# Nanobody substitutions against a Facklamia ribosomal protein domain

The target is the ribosomal protein eL8/eL30/eS12/Gadd45 domain-containing protein from Facklamia.

Target sequence: MITKQKALNMLGLAQRASFLVSGDEQVEKSIKAGKVQLIVLAHDLSQNTQDRYERFAKQHHIELDQSFSREEISQALGKSRAICGLLNQGMAEKFLSYTIGEDDQMK

Starting nanobody, numbered sequentially along the chain: QVQLQESGGGLVQPGGSLRLSCAASGSISDFRSLGWYRQAPGKQRELVAAITGFGVTKYADSVKGRFTISRDNAKNTVYLQMNSLKPEDTAVYYCTAESYSSRERYWGQGTQVTVSS

Here is the predicted structure of the unmutated complex.
Amino acid sequence: MITKQKALNMLGLAQRASFLVSGDEQVEKSIKAGKVQLIVLAHDLSQNTQDRYERFAKQHHIELDQSFSREEISQALGKSRAICGLLNQGMAEKFLSYTIGEDDQMK
Amino acid sequence: QVQLQESGGGLVQPGGSLRLSCAASGSISDFRSLGWYRQAPGKQRELVAAITGFGVTKYADSVKGRFTISRDNAKNTVYLQMNSLKPEDTAVYYCTAESYSSRERYWGQGTQVTVSS
Repeated sequence: MITKQKALNMLGLAQRASFLVSGDEQVEKSIKAGKVQLIVLAHDLSQNTQDRYERFAKQHHIELDQSFSREEISQALGKSRAICGLLNQGMAEKFLSYTIGEDDQMK
Repeated sequence: QVQLQESGGGLVQPGGSLRLSCAASGSISDFRSLGWYRQAPGKQRELVAAITGFGVTKYADSVKGRFTISRDNAKNTVYLQMNSLKPEDTAVYYCTAESYSSRERYWGQGTQVTVSS
């Protein structure tokens, strides 16, 4: 609740600081360039899309977070987005510290 | 379906140590996070520690510096090393795992830890 909002606020901060890429094309390009530290993927996408990114993240050894809906991610970034990537390791670790181990909502 | 089985609980004196283990029926590398929760009688279940697939950890403030979570992917096991135990740590400890894609959380049946003279 409050912790989830802190994670979403970090997406906006990372975007303004140029430590975030968003959208399928830019995220995939940045993953291949070795720049992405964490993938944030909406949990309300098709299973095929989720499976593809799960395999891609595993292949490139990148953490994946699916704590948020497309609407929540889009509101945090101020544009329609279902996926983004954090480019800074410290921000990625802080984001995960807000989302892992939370028991206030079933996933 | 994933099954989680805790072990290593018991009675220990204040200041003592215990190591909890949680064996999973499948590969633990398939989970976004693994962790431990605890529940004392009459209290709400609370997070103790969690660890991601790539080693990012989170601890409750009350256990920082005393407890260490770790994982062994080859043994499909997650551990909680509990040092400097206090009576306040008395609780049933539950292993938990969170799936990447299904957003489901799985729970073990729990193991009792009692810290008492």

All structures and outcomes below are computed rather than measured, and real binding may differ.

1. With serine installed in place of Thr52, the binder is predicted to improve on the starting design. This CDR2 residue still hydrogen-bonds to target Glu63 and rests against target Ile100. Elsewhere, binder Arg32 gains a hydrogen bond to target Ser67, while binder Arg103 bonds to the target's Gln66 backbone and pairs with its Asp104. Removing a methyl group may let the surfaces settle together. This variant becomes the incumbent, the best design so far.

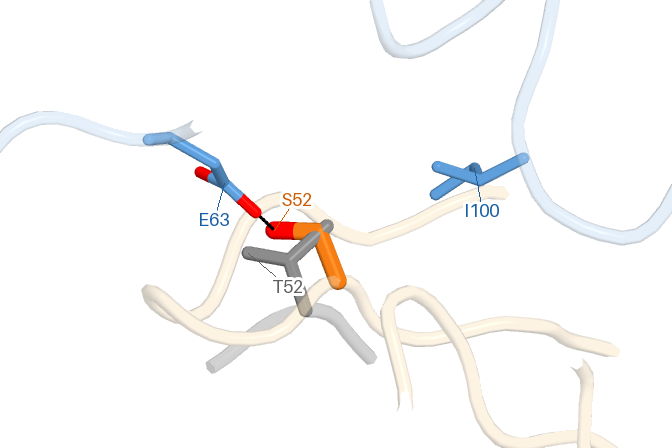
Serine (orange) in place of Thr52 (gray), with target Glu63 and Ile100 (blue). Throughout, dashed lines are the polar contacts of just the one model drawn; a bond that most other predictions lack is treated as absent in the text.

2. For threonine in place of Ile51, histidine in place of Phe54 and threonine in place of Ser101, predicted affinity is lower than the incumbent's. Phe54 lies against the target's His61, Ile62 and Glu63; histidine trades much of that packing for hydrogen bonds, which may not repay the cost of shedding water. Binder positions 51 and 101 remain marginal contacts, and no single substitution can be blamed.

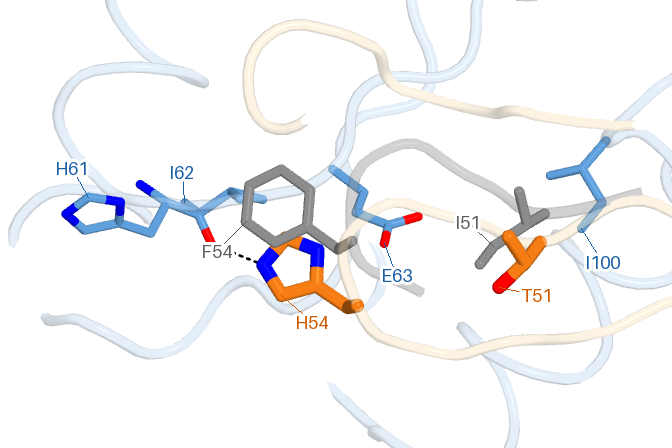
Histidine in place of Phe54 and threonine in place of Ile51, with target His61, Ile62, Glu63 and Ile100.

3. The variant with glycine in place of Ser52, leucine in place of Val56 and glycine in place of Lys58 is expected to bind more weakly than the incumbent. Leucine reaches more target surface, but the glycines give up a hydrogen bond to target Glu63, contacts with target Ile100 and a salt bridge to target Glu102. The binder shifts, and its Arg32 separates from target Asp65. These losses apparently outweigh the added packing.

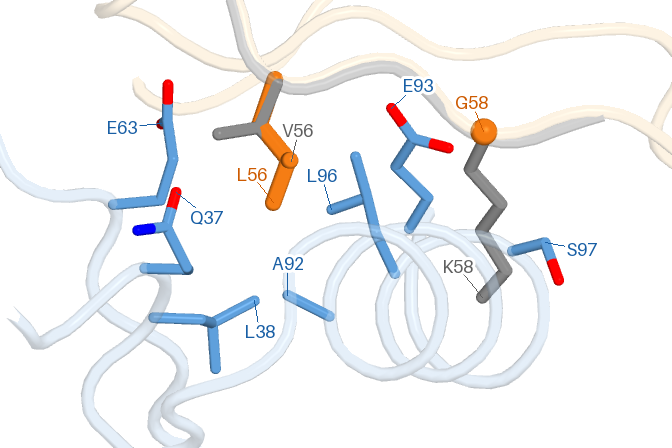
Leucine in place of Val56 and glycine in place of Lys58, near target Glu63, Glu93 and Leu96, with the old binder overlaid on the new pose.

4. With serine in place of Tyr100 and aspartate in place of both Ser101 and Arg103, the binder is predicted to be far inferior to the incumbent. In CDR3, Tyr100 had contacted target Leu64, and Arg103 the target's His43, Gln66 and Asp104. The replacements hardly reach the target. Shorter side chains and negative charge beside an acidic surface could both contribute.

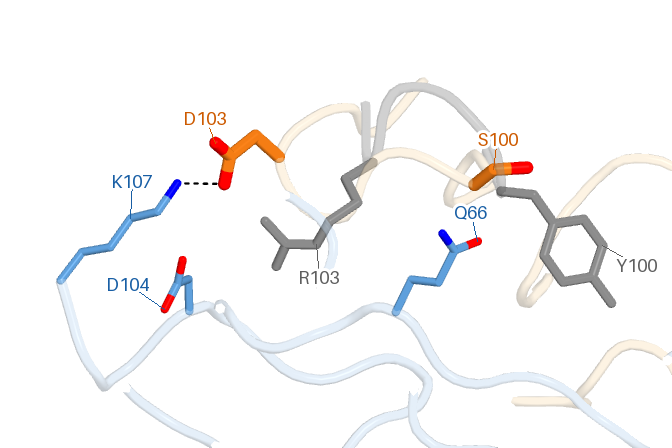
Aspartate in place of Arg103 and serine in place of Tyr100, with target Gln66, Asp104 and Lys107 and the old binder overlaid on the new pose.

5. For serine in place of Gly53, glycine in place of Tyr100 and phenylalanine in place of Arg103, computed affinity falls below the incumbent's. Position 53 loses its backbone hydrogen bond to target Glu63, and packing against target Leu64 disappears. Phenylalanine lies against the target's His43 and Asp104 but cannot reproduce arginine's polar bonds. Any of these losses could matter.

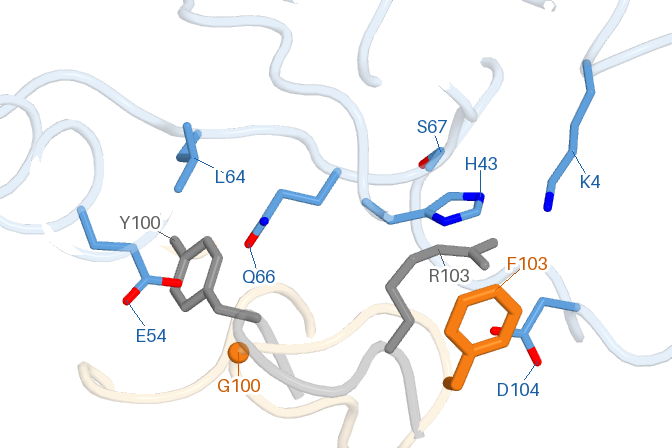
Phenylalanine in place of Arg103 and glycine in place of Tyr100, with target His43, Leu64, Gln66 and Asp104.

6. As a variant of the incumbent, the design with leucine in place of Ser33 is a weaker predicted binder. Either CDR1 side chain meets target Ile100, but binder Arg32 now loses hydrogen bonds to the target's Ser67 and Thr99, and binder Tyr37 switches from the target's Gly101 backbone to its Asp104. The added bulk probably disturbs neighbouring contacts.

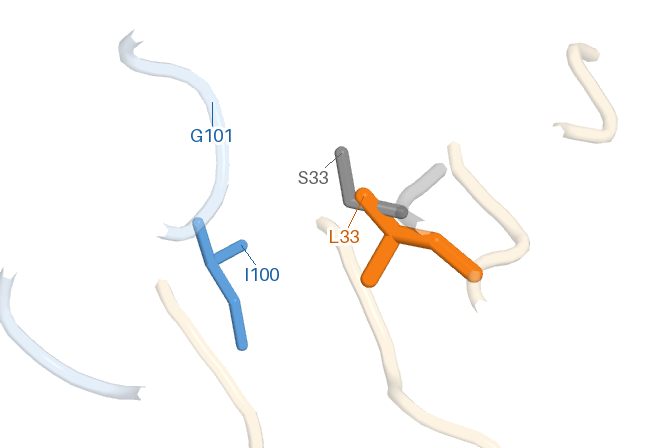
Leucine in place of Ser33, with target Ile100 and Gly101.

7. With glutamine installed in place of Ser33, the binder is expected to prove far inferior to the incumbent. Glutamine keeps contact with target Ile100 and adds a hydrogen bond to the target's Gly101 backbone. However, binder Ser52 loses its packing against that isoleucine, and the binder's Arg32 and Tyr37 lose hydrogen bonding. As with leucine, space appears to be limiting.

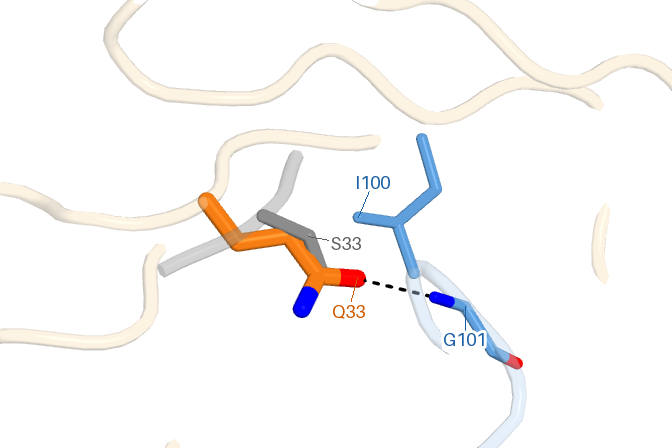
Glutamine in place of Ser33, with target Ile100 and Gly101.

8. For histidine in place of Arg32, proline in place of Ile51 and aspartate in place of Ser52, modelled affinity is far below the incumbent's. The variant cannot be placed reliably on the target, so its contacts are unknown. Plausibly, histidine forfeits the salt bridge to target Asp65, proline distorts the CDR2 strand, and aspartate repels target Glu63, serine's former partner.

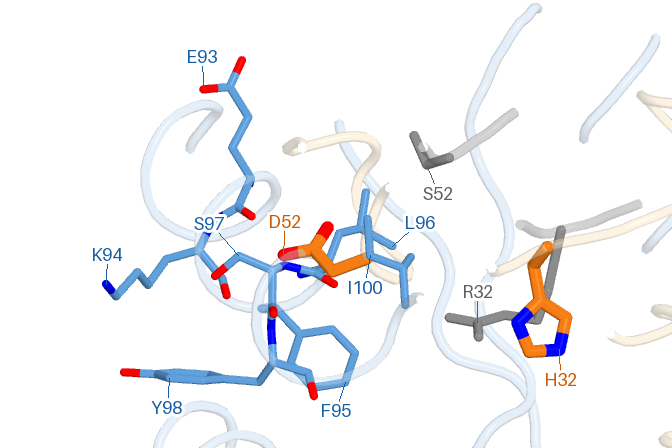
Histidine in place of Arg32 and aspartate in place of Ser52, overlaid on the earlier pose, with target Leu96, Ser97 and Ile100.

9. The variant with proline in place of Ser52 is predicted to bind far more weakly than the incumbent. No dependable bound arrangement emerges. Proline lacks the hydroxyl that serine offers target Glu63, and it also constrains the backbone, so both the bond and the shape of CDR2 may suffer.

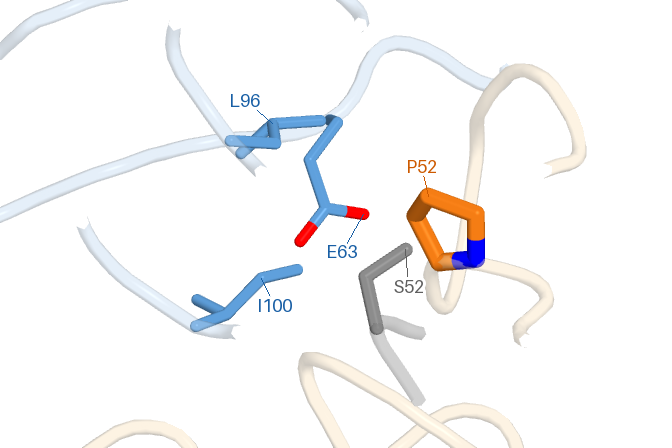
Proline in place of Ser52, with target Glu63, Leu96 and Ile100.

10. With lysine installed in place of Ser101, the binder is computed to be about equivalent to the incumbent, which is retained. Serine only grazes the target, and lysine merely brushes target Glu54 without forming a salt bridge. Binder Arg103 loses its salt bridge to target Asp104, suggesting that this pairing is dispensable.

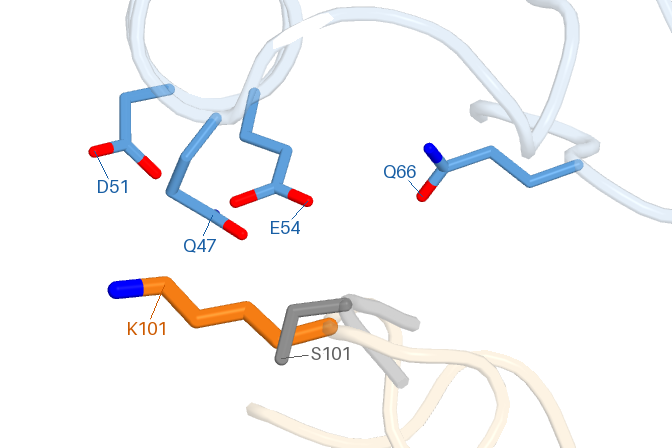
Lysine in place of Ser101, with target Gln47, Asp51, Glu54 and Gln66.

11. For methionine in place of Phe54, predicted affinity is similar to the incumbent's. The backbone hydrogen bond to target Glu63 persists, while packing moves from the target's His61 and Ile62 to its Leu96. A flexible hydrophobic side chain can apparently stand in for the ring, but the substitution is not carried forward.

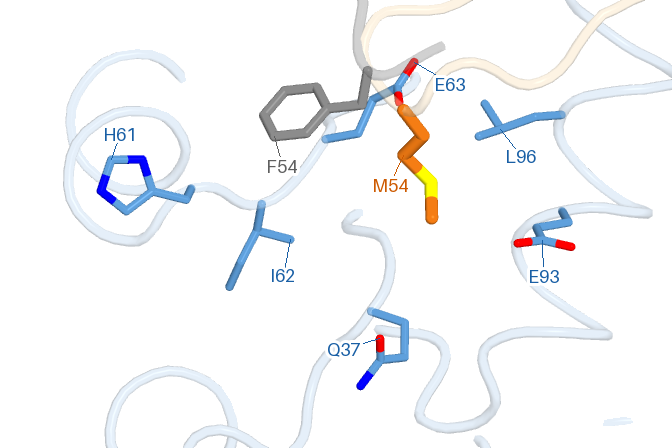
Methionine in place of Phe54, with target His61, Ile62, Glu63 and Leu96.

12. The variant with tyrosine in place of Phe31, lysine in place of Gly53 and alanine in place of Ser102 is expected to bind more strongly than the incumbent. Positions 31 and 102 make no lasting target contact before or after, and lysine only skims target Glu63, where glycine made a backbone hydrogen bond. Binder Arg32 gains packing against target Ile100, but the contacts do not readily explain the improvement. All three substitutions enter the incumbent.

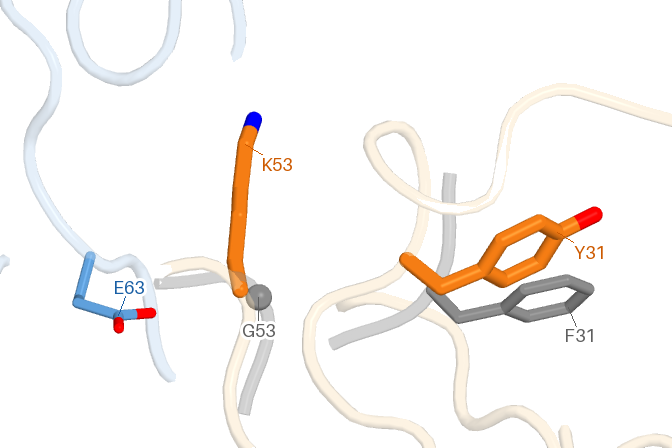
Lysine in place of Gly53 and tyrosine in place of Phe31, with target Glu63.

13. With histidine installed in place of Ala50, the binder is predicted to be far inferior to the incumbent. Alanine's methyl group, in CDR2, sits against target Ile100, whereas the variant has no trustworthy placement. An imidazole ring probably takes up space that the isoleucine needs.

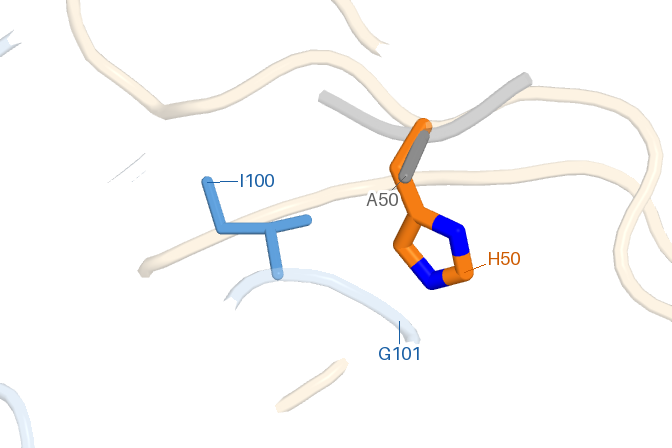
Histidine in place of Ala50, with target Ile100 and Gly101.

14. For threonine in place of Ser99, computed affinity is close to that of the incumbent, which stays. Neither CDR3 residue engages the target consistently, which may explain why the extra methyl group is tolerated. Binder Glu98 gains a hydrogen bond to the target's Gly101 backbone, while binder Arg32 loses packing against target Asp65.

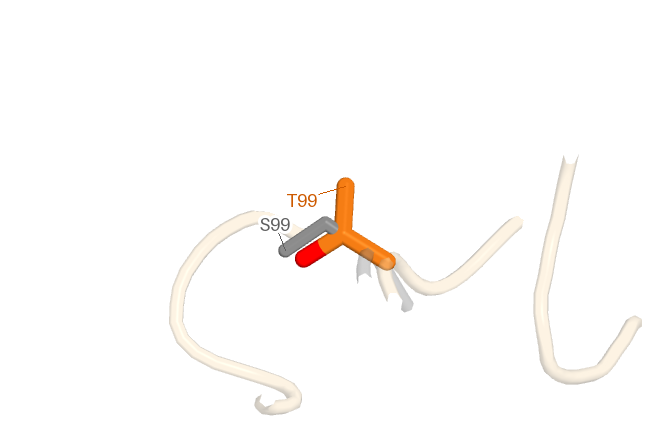
Threonine in place of Ser99, with no target residue near enough to draw.

15. As a variant of the incumbent, the design with tyrosine in place of Ile51 is a far weaker predicted binder. Both residues scarcely reach target Ile100, and binder Arg103 loses packing against target His43. These contacts do not account for so large a drop. This position usually faces a nanobody's core, where tyrosine might disturb the support for CDR2.

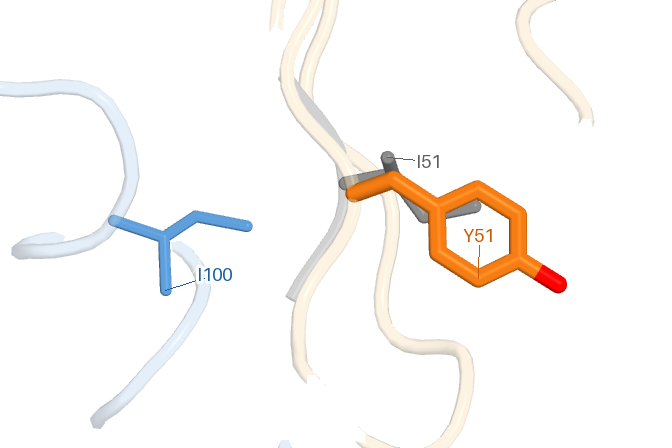
Tyrosine in place of Ile51, with target Ile100.

16. With alanine installed in place of Ser33, the binder is expected to prove superior, and it becomes the incumbent. Contact with target Ile100 persists. The binder's Arg32, Glu98 and Tyr100 gain contacts with the target's Thr99, Gly101 and Gln66, respectively, although binder Tyr37 loses its bond to the target's Asp103 backbone. Given the leucine and glutamine results, a side chain both small and nonpolar seems to suit the isoleucine best.

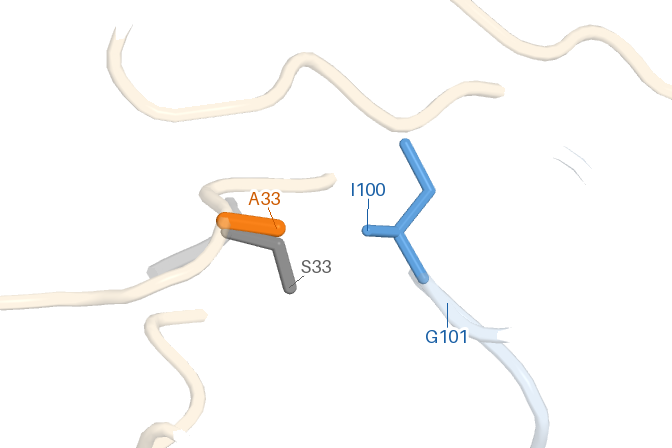
Alanine in place of Ser33, with target Ile100 and Gly101.

17. For serine in place of Lys53, predicted affinity is far lower than the incumbent's. In the incumbent, the Lys53 backbone now hydrogen-bonds to target Glu63; serine keeps that bond and adds its hydroxyl. Yet binder Arg32 loses packing against target Asp65, and binder Ser101 against target Gln66. Lysine may help through its charge near an acidic surface or through loop shape, though the contacts leave this unresolved.

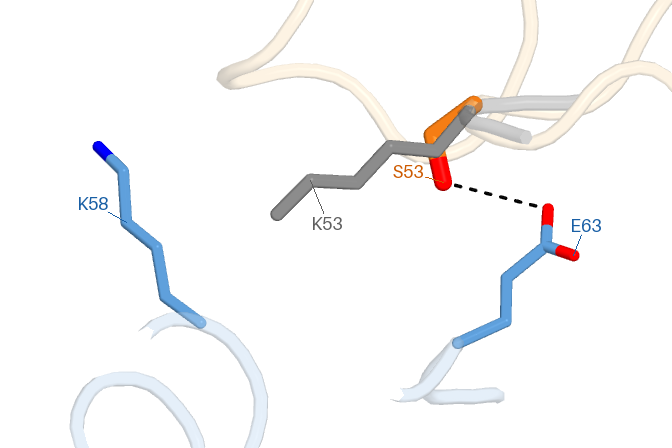
Serine in place of Lys53, with the target's Lys58 and Glu63.

18. The variant with isoleucine in place of Ala50, phenylalanine in place of Glu98 and aspartate in place of Ser101 is expected to bind far more weakly than the incumbent. Isoleucine still meets target Ile100, phenylalanine exchanges a bond to the target's Gly101 backbone for packing against its Asp104, and aspartate lies near the like charge of target Glu54. The binder shifts, gaining CDR3 contacts but pulling its Arg32 from the target's Asp65 and Ser67. Crowding and repulsion are plausible, unseparated causes.

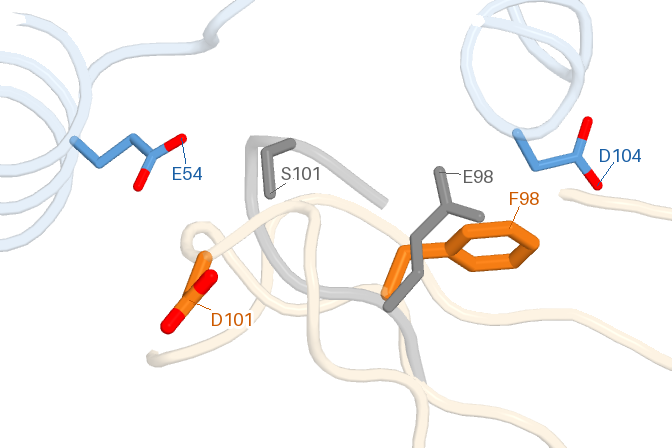
Aspartate in place of Ser101 and phenylalanine in place of Glu98, with target Glu54 and Asp104 and the old binder overlaid on the new pose.

The best design overall comes from trial 16 and carries Tyr31, Ala33, Ser52, Lys53 and Ala102. It is predicted to bind far better than the starting design, with moderate confidence in the modelled interface.

Final sequence: QVQLQESGGGLVQPGGSLRLSCAASGSISDYRALGWYRQAPGKQRELVAAISKFGVTKYADSVKGRFTISRDNAKNTVYLQMNSLKPEDTAVYYCTAESYSARERYWGQGTQVTVSS

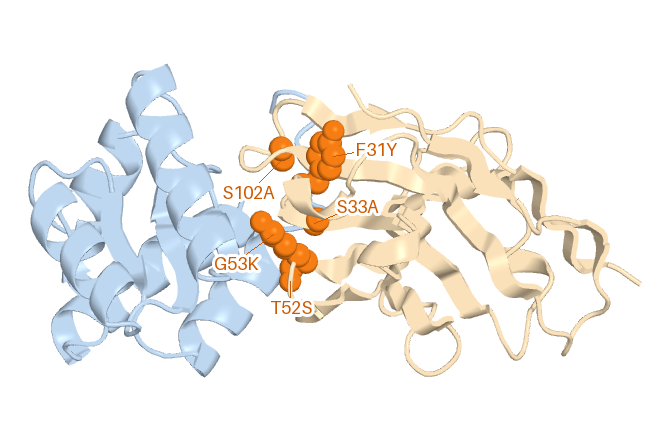
The final complex, with the target pale blue, the binder pale orange and side chains that differ from the start as orange spheres.

The predictions favor a binder that engages both the target's Glu63 to Asp65 strand and its loop around Ile100. That isoleucine is best met by small side chains, with alanine at binder positions 33 and 50. Near target Glu63, the favored binder residues are serine at 52, lysine at 53 and a sizeable hydrophobic residue, phenylalanine or methionine, at 54.

The better designs also keep binder Arg32 paired with target Asp65, binder Lys58 with target Glu102, binder Tyr100 against target Leu64 and binder Arg103 against target His43, although these were only replaced in combination. Binder position 99 tolerates threonine, and 101 tolerates lysine. On the binder, the predictions argue against bulk at 33 or 50, tyrosine at 51, proline at 52, serine at 53 and, less certainly, added negative charge facing this acidic site.